# Designing an antibody against L-rhamnose mutarotase

The starting design is an antibody Fv that sits over a surface loop of L-rhamnose mutarotase and reaches the neighboring strand and helices. All structures and binding outcomes here are computed predictions, not measurements.

Target: MIRKAFVMQVNPDAHEEYQRRHNHIWPELEAVLKAHGAHHYAIYLDKERHLLFATVEIESEARWEAVASTEVCQRWWKYMREVMPSNPDNSPLSAELKEVFYLA

Starting design: VH: EVKLVESGGGLVKPGGSLKLSCAASGFTISSYDMSWVRQTPEKRLEWVVSIFKNGVIDYLDSVKGRFTVSRDNARNILYLQMTSLRSEDTAMYFCARESKDKYITYYYMDVWGAGTSVTVSS VL: DVLMTQTPLSLPVSLGDQASISCRSSQTIPEFLGYYPFDWFLQKPGQSPKLLIYKGSSRFSGVPDRFSGSGSGTDFTLKISRVEAEDLGVYYCFQSYYVPRTFGGGTKLEIK

Computed backbone of the complex, before any changes:
Amino acid sequence: MIRKAFVMQVNPDAHEEYQRRHNHIWPELEAVLKAHGAHHYAIYLDKERHLLFATVEIESEARWEAVASTEVCQRWWKYMREVMPSNPDNSPLSAELKEVFYLA
Amino acid sequence: EVKLVESGGGLVKPGGSLKLSCAASGFTISSYDMSWVRQTPEKRLEWVVSIFKNGVIDYLDSVKGRFTVSRDNARNILYLQMTSLRSEDTAMYFCARESKDKYITYYYMDVWGAGTSVTVSS
Amino acid sequence: DVLMTQTPLSLPVSLGDQASISCRSSQTIPEFLGYYPFDWFLQKPGQSPKLLIYKGSSRFSGVPDRFSGSGSGTDFTLKISRVEAEDLGVYYCFQSYYVPRTFGGGTKLEIK
Repeated sequence: MIRKAFVMQVNPDAHEEYQRRHNHIWPELEAVLKAHGAHHYAIYLDKERHLLFATVEIESEARWEAVASTEVCQRWWKYMREVMPSNPDNSPLSAELKEVFYLA
Repeated sequence: EVKLVESGGGLVKPGGSLKLSCAASGFTISSYDMSWVRQTPEKRLEWVVSIFKNGVIDYLDSVKGRFTVSRDNARNILYLQMTSLRSEDTAMYFCARESKDKYITYYYMDVWGAGTSVTVSS
Repeated sequence: DVLMTQTPLSLPVSLGDQASISCRSSQTIPEFLGYYPFDWFLQKPGQSPKLLIYKGSSRFSGVPDRFSGSGSGTDFTLKISRVEAEDLGVYYCFQSYYVPRTFGGGTKLEIK
């Protein structure tokens, strides 16, 4: 298992909508993530700074990267662009974080 | 050495078609996002289309339905098929490689070709 | 579409002068962790554009430290601390947040 952590941003006026959309995550998206080897995917909100901190365990880098090419992920990104800063391909603006400690 | 070479430009009448090619060397085109940018006779730069390696394609609205971007990964070539050409499409056409920053996931055009000239005139 | 307005349109200088070029966007370019999806390009005569500054203020590989980018929101600035002959050409700002991605109209840096 490879551990990943990254930071994204949510629009200041869209915190509740961001959470609502994830509470009702599309069953197809959940299935794609699991089929591509994603585990223990959690997203935390810093309400004061409007930052989203995500952690996920993945089985491989290649399978994780392949999620971006799926039709359902691209639909999800287009949908989520309304509530968060995103790239021209609708992927979230994000920054990868370095792991500095892990306790199993 | 990373290099992009455009070809296929020329003189064409309004309503005509051209297919531009962008030959890439020094990198694998399927591993990068790519864009076409054009420069008008007035020297204005205009982004035309981006094709992302994940399959997303964004077109400038005025060319949507008339222009089609595609890749030939076996030959390492990016194409721009232009149809229903208008005088407003007269420009130097550049292809550009998009890179993503290692830390932040946003795109920037780090390598450009020399361009190929397209003139749409009666 | 986001309009990118550059000033001045033409900037005559003597070699060794400081130069400053402004770019104003019609909409706010959002910041992410101190960075902006905002770039500067230089096009020398007879050449294609070349990336100069990206992420708002980061110099691209091989770009001399006399070039600096700054700004936030709708107002961005490119500065050249000491103009050299190789710096002459047309400078374009560029935003990549909004689709369509848009360039400024250009600023020509030329000798007095």

Numbering is sequential along each chain. Binder residues carry VH or VL; all others belong to the target.

CDR-H3 follows the target loop, with VH Thr105 hydrogen-bonding to Asn87, Pro92 and Ser94. CDR-H2 gathers around Asp89, CDR-L3 covers Pro85 and Pro88, and VL Phe32 in CDR-L1 bridges the loop and the Val7–Gln9 strand. Each mutant is made from the working design, the best so far, and compared with it.

## The target loop and its flanks

VH Tyr103Phe + VH Thr105Ser is predicted to bind about as well as the starting design: true or false? True, and the starting design stays. VH Phe103 keeps the backbone hydrogen bond to Glu96 but loses contact with Ala95. VH Ser105 trades the bond to Pro92 for a side-chain bond to Asn87 and still holds Ser94.

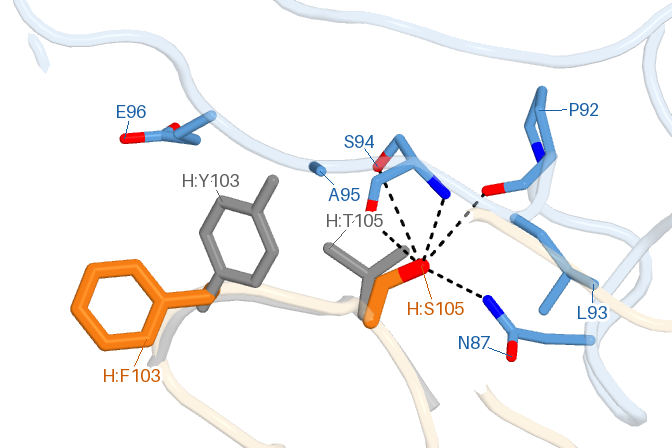
VH Tyr103Phe + VH Thr105Ser near target Asn87, Ser94 and Glu96, with old side chains gray, new ones orange and target residues blue. Throughout, dashed lines are the polar contacts of just the one model drawn; the text counts only contacts that most of the models share.

Is it true that VL Phe32Val strengthens predicted binding? No, it is essentially unchanged, and the edit is dropped. Valine gives up the ring's contacts with the strand and Ser94, keeps Leu93 and reaches Pro85. VL Leu33 now meets Val7, which may compensate.

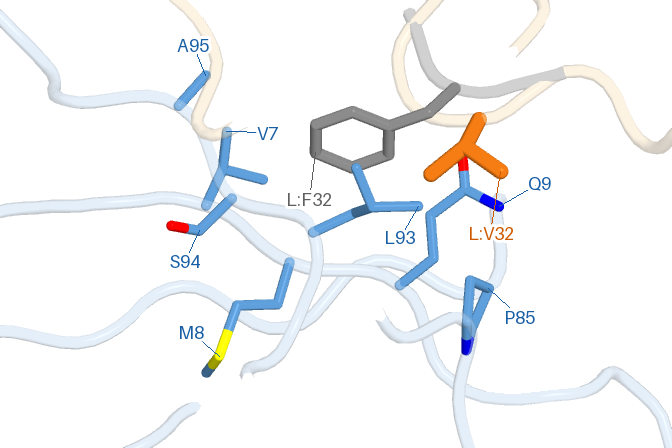
VL Phe32Val beside target Val7–Gln9, Pro85 and Leu93.

Is predicted binding enhanced by VH Asn54Ile + VL Leu33Phe? No, it is diminished. The isoleucine reaches Trp77, and the phenylalanine settles against Val7, Leu51 and Ala95, but the VH Asn54 hydrogen bond to Asp89 disappears. Replacing a carboxylate's polar partner with hydrocarbon may cost more than the added packing returns, though either edit could be responsible.

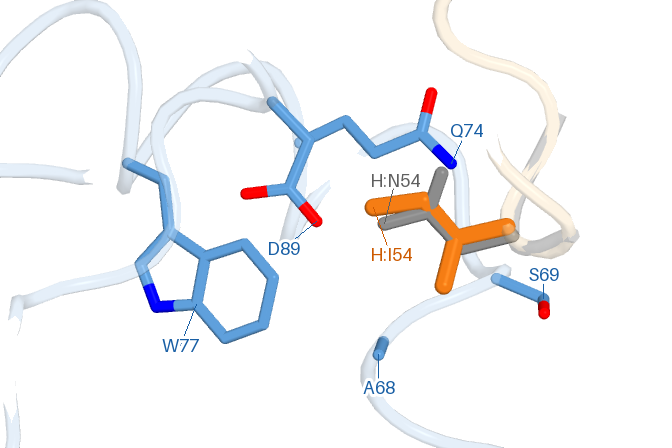
VH Asn54Ile among target Ala68, Gln74, Trp77 and Asp89.

Is VH Phe52Lys likely to hurt the interaction? No, predicted binding stays about the same, and the phenylalanine is retained. Lysine replaces ring packing against Pro88 and Asp89 with a salt bridge to Asp89. VH Asn54 loses its contacts while CDR-L1 gains backbone bonds to Gln9, so gains and losses may cancel.

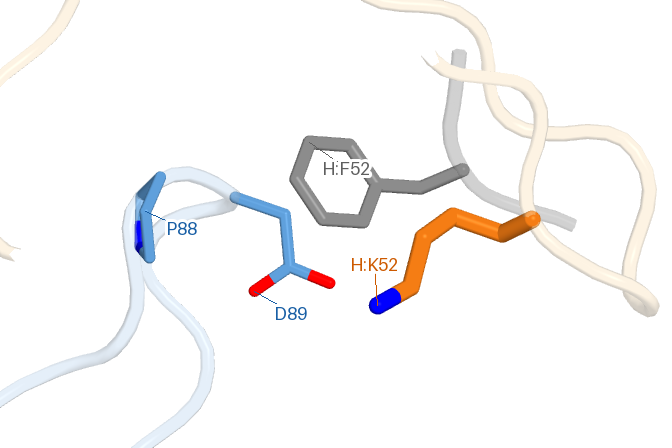
VH Phe52Lys beside target Pro88 and Asp89.

## CDR-H3 along the target backbone

Suppose VH Tyr103Asp + VH Thr105Val is introduced: what happens? Predicted binding weakens greatly. Both positions keep the bonds made by their backbones, but valine lacks the hydroxyl that engages the backbone of Pro92 and Ser94. Aspartate gives up packing against Ala95 and brings negative charge near Glu96. Both changes plausibly contribute.

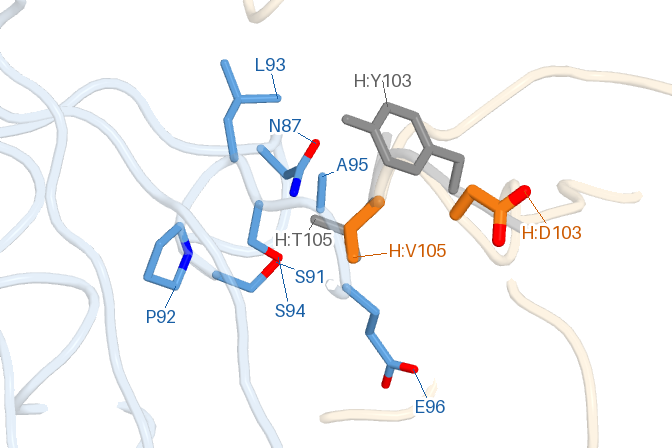
VH Tyr103Asp + VH Thr105Val along target Asn87 and Pro92–Glu96.

VH Tyr103Lys + VH Ile104Tyr binds about as well as the working design: true or false? False; it is predicted to bind worse. Lysine preserves the backbone bond to Glu96, and contact with Ala95 passes to VH Tyr104, where isoleucine only grazed the target. This modest exchange does not clearly explain the decline.

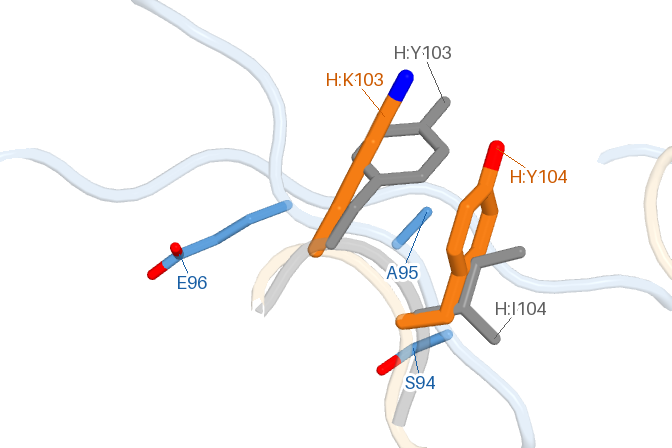
VH Tyr103Lys + VH Ile104Tyr beside target Ser94, Ala95 and Glu96.

Is it true that VH Thr105Ser + VL Pro30Val strengthens binding? Yes, predicted binding improves, and this mutant becomes the working design. Serine loses the bond to Pro92 but adds bonds to the side chains of Asn87 and Ser94. VL Val30 rests against Pro85, whereas the original proline had no steady contact. Serine brought no net gain alongside VH Tyr103Phe, so the new nonpolar contact may matter, but neither edit is tested alone.

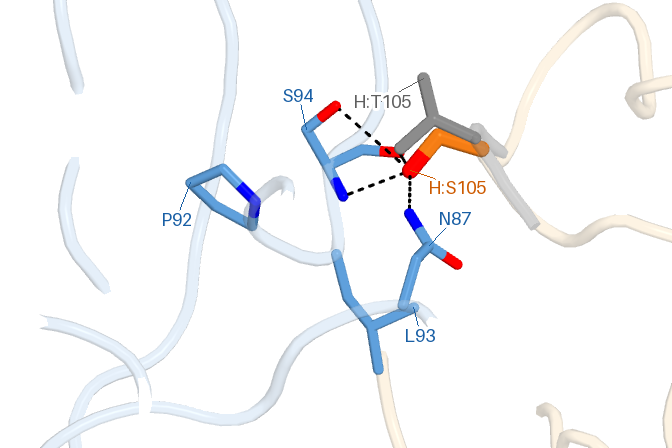
VH Thr105Ser with target Asn87, Pro92, Leu93 and Ser94.

## Around target Pro88 and Asp89

Is predicted binding enhanced by VH Val56Asp + VL Phe32Tyr? No, it is sharply diminished. In the working design, the valine lies against Gln74 and Asp89, and the phenylalanine spans strand and loop. The mutant cannot be placed reliably, so its contacts are unknown. Repulsion between the new aspartate and Asp89 is one possible cause.

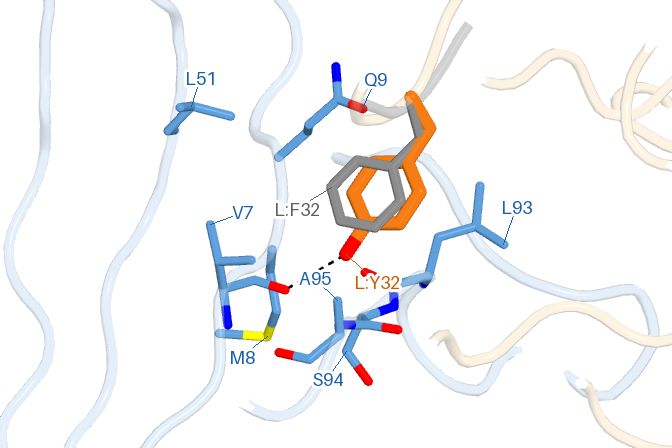
VL Phe32Tyr with target Val7–Gln9, Leu51 and Leu93–Ala95.

Is VH Phe52Met + VH Ile104Leu likely to hurt the interaction? Yes, predicted binding is far weaker. Methionine keeps the ring's contact with Asp89 but loses Pro88, while leucine gains Ala95. Nearby, VH Tyr106 releases Leu93, and VH Tyr107 loses its Asn87 packing and Asp89 bond. Since lysine was tolerated at VH position 52, losing the ring alone seems an insufficient explanation.

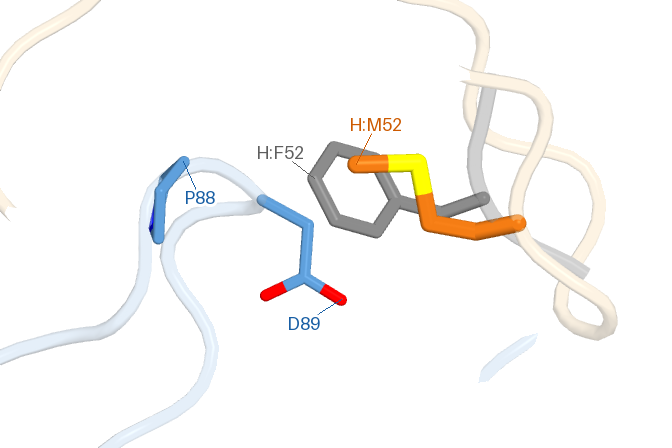
VH Phe52Met beside target Pro88 and Asp89.

Suppose VH Val56Asn + VL Glu31Thr is introduced: how does binding respond? It is predicted to weaken greatly. Beforehand, the valine touches Gln74 and Asp89, and the glutamate's backbone bonds to Gln9; afterward, no dependable binding arrangement emerges. Another polar replacement at VH position 56 suggests that nonpolar packing matters there, although each comes with a VL edit.

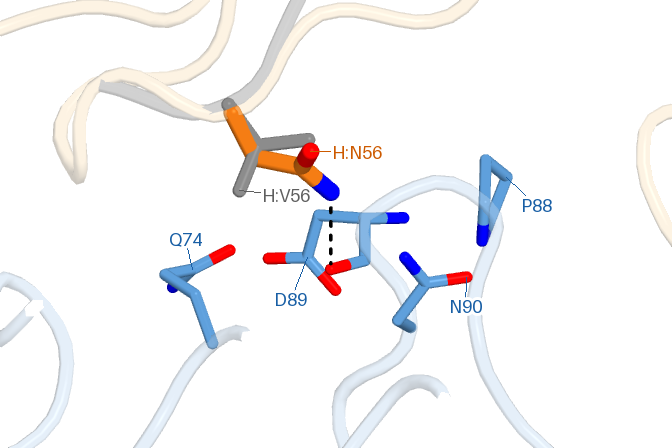
VH Val56Asn with target Gln74, Pro88 and Asp89.

VL Arg101Leu is predicted to match the working design: true or false? True, roughly, and arginine stays. Leucine touches Pro88 as arginine does, suggesting that this contact needs no charge. CDR-H3 loses hydrogen bonds to Asn87, Asp89 and Glu96 and gains packing against Ala95, with little net effect.

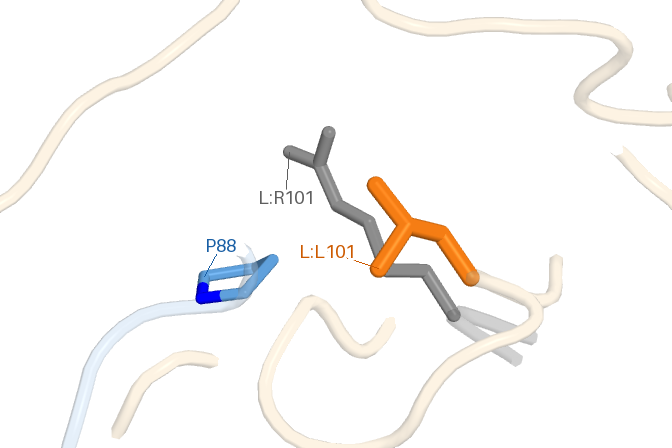
VL Arg101Leu beside target Pro88.

Is it true that VL Ser96Asn strengthens binding? Yes, predicted binding improves, and the edit joins the working design. Both side chains merely brush Pro88. Elsewhere, the VL Leu33 backbone gains a bond to Gln9, while CDR-H3 loses some contacts with Asn87 and Glu96. The effect may be indirect; the contacts do not settle it.

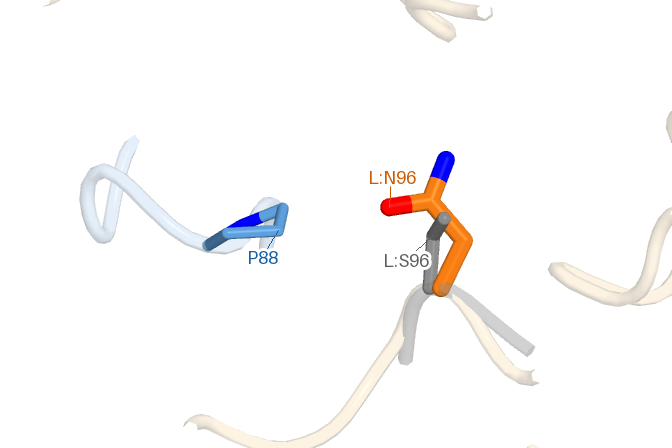
VL Ser96Asn near target Pro88.

## The center and rim of the interface

Is predicted binding enhanced by VH Ser105Asn + VL Phe32Val? No, it is diminished. Asparagine preserves most of serine's bonds and adds one to Asn87, but loses the bond to the Ser94 side chain. Valine again leaves the strand for Pro85, and VL Val30 loses its own contact there. VL Phe32Val was neutral in the starting design, so the cost may come from asparagine or from competition between the valines.

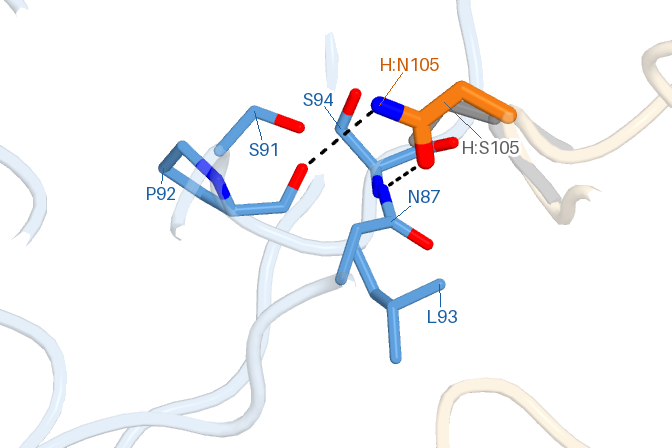
VH Ser105Asn with target Asn87 and Pro92–Ser94.

Is VL Ile29Leu likely to hurt the interaction? No, predicted binding holds about steady, and the edit is not kept. Neither residue makes lasting contact with the target, and their similar size and chemistry probably leave CDR-L1 undisturbed.

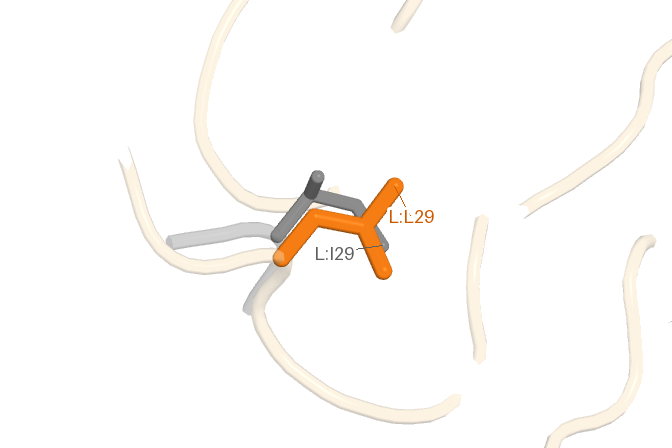
VL Ile29Leu, with no target residue close enough to be drawn.

Suppose VH Asn54Ser + VH Tyr106Arg is introduced: what follows? Predicted binding falls steeply. The shorter serine keeps the contacts with Ala68 and Gln74 but loses the hydrogen bond to Asp89. Arginine lies against Leu93, which tyrosine only skims in the working design. The missing Asp89 bond echoes VH Asn54Ile, though placing a charge against leucine could also be costly.

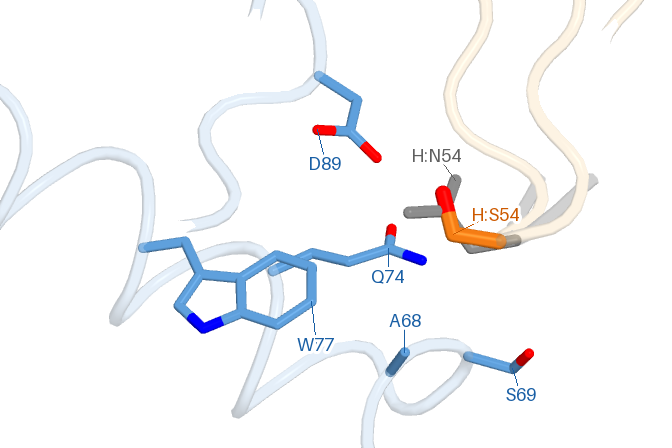
VH Asn54Ser among target Ala68, Gln74 and Asp89.

VH Ser105Arg + VL Asn96His binds about as well as the working design: true or false? False; it is predicted to bind far worse. Arginine keeps the bonds made by the backbone but loses the hydroxyl's bonds to Pro92 and Ser94. Histidine, like asparagine, hardly reaches Pro88, and the VL Leu33 bond to Gln9 disappears. These losses seem to outweigh renewed VH Tyr107 contacts with Asn87 and Asp89.

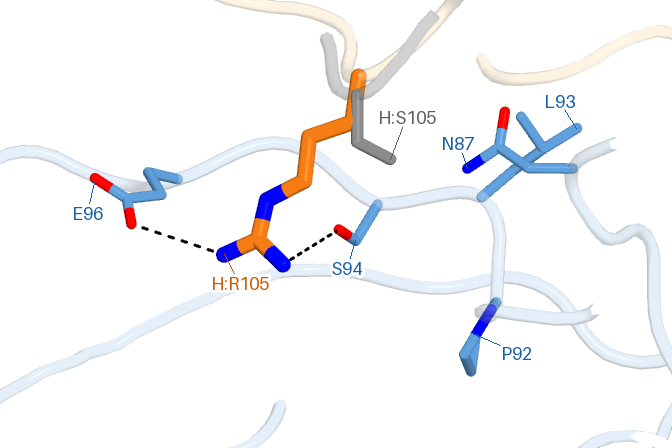
VH Ser105Arg with target Asn87, Pro92, Ser94 and Glu96.

Is it true that VH Asp33His + VH Asp58Ala strengthens binding? Yes, predicted binding improves, and both edits are kept. VH His33 lightly touches Asp89, where the aspartate had no steady contact. VH Ala58 gives up a glancing approach to Pro88 and Asp89. With so little contact changing, removing negative charge near Asp89 is a plausible explanation, though the edits' separate shares are unknown.

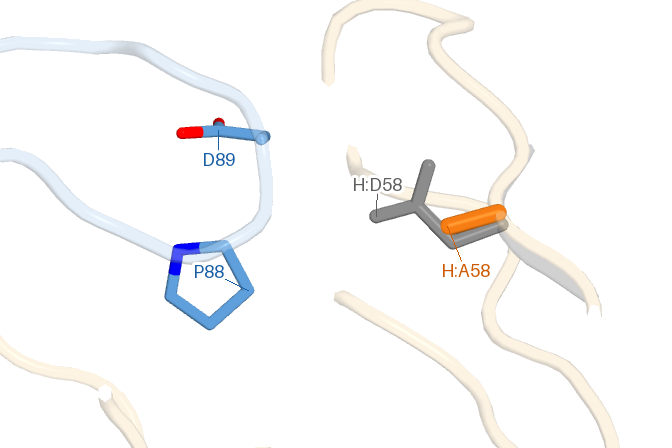
VH Asp58Ala near target Pro88 and Asp89.

## The whole interface

This last mutant is the best overall and is predicted to bind far better than the start, with a confidently modeled interface. It carries VH Asp33His + VH Asp58Ala + VH Thr105Ser + VL Pro30Val + VL Ser96Asn.

Final design: VH: EVKLVESGGGLVKPGGSLKLSCAASGFTISSYHMSWVRQTPEKRLEWVVSIFKNGVIAYLDSVKGRFTVSRDNARNILYLQMTSLRSEDTAMYFCARESKDKYISYYYMDVWGAGTSVTVSS VL: DVLMTQTPLSLPVSLGDQASISCRSSQTIVEFLGYYPFDWFLQKPGQSPKLLIYKGSSRFSGVPDRFSGSGSGTDFTLKISRVEAEDLGVYYCFQNYYVPRTFGGGTKLEIK

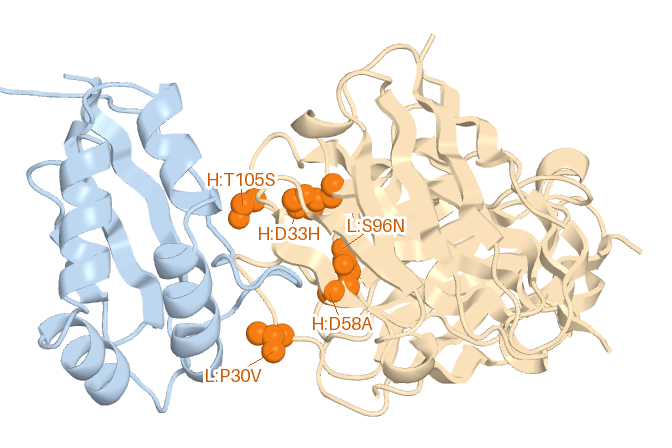
The final complex, with the target pale blue, the binder pale orange and side chains that differ from the start as orange spheres.

The predictions favor a small hydroxyl side chain, serine or threonine, at VH position 105, where backbone and side chain together engage Asn87, Pro92 and Ser94. Around Asp89, they favor a hydrogen-bonding VH Asn54, a nonpolar VH Val56 and nonacidic residues at VH positions 33 and 58. VH position 52 accepts either phenylalanine's packing or lysine's salt bridge.

In the light chain, the favored design covers Pro85 with VL Val30 and VL Tyr97, and Pro88 with VL Val99 and VL Arg101, where leucine also serves. VL Phe32 spans strand and loop, the neighboring backbone bonds to Gln9, and asparagine is preferred to serine at VL position 96.

The changes to avoid, judged from paired edits, are adding acid near Asp89, removing the VH Asn54 bond, making VH position 56 polar and replacing the hydroxyl at VH position 105. Extra packing does not rescue predicted binding in the mutants that replace VH Asn54 or give up that hydroxyl.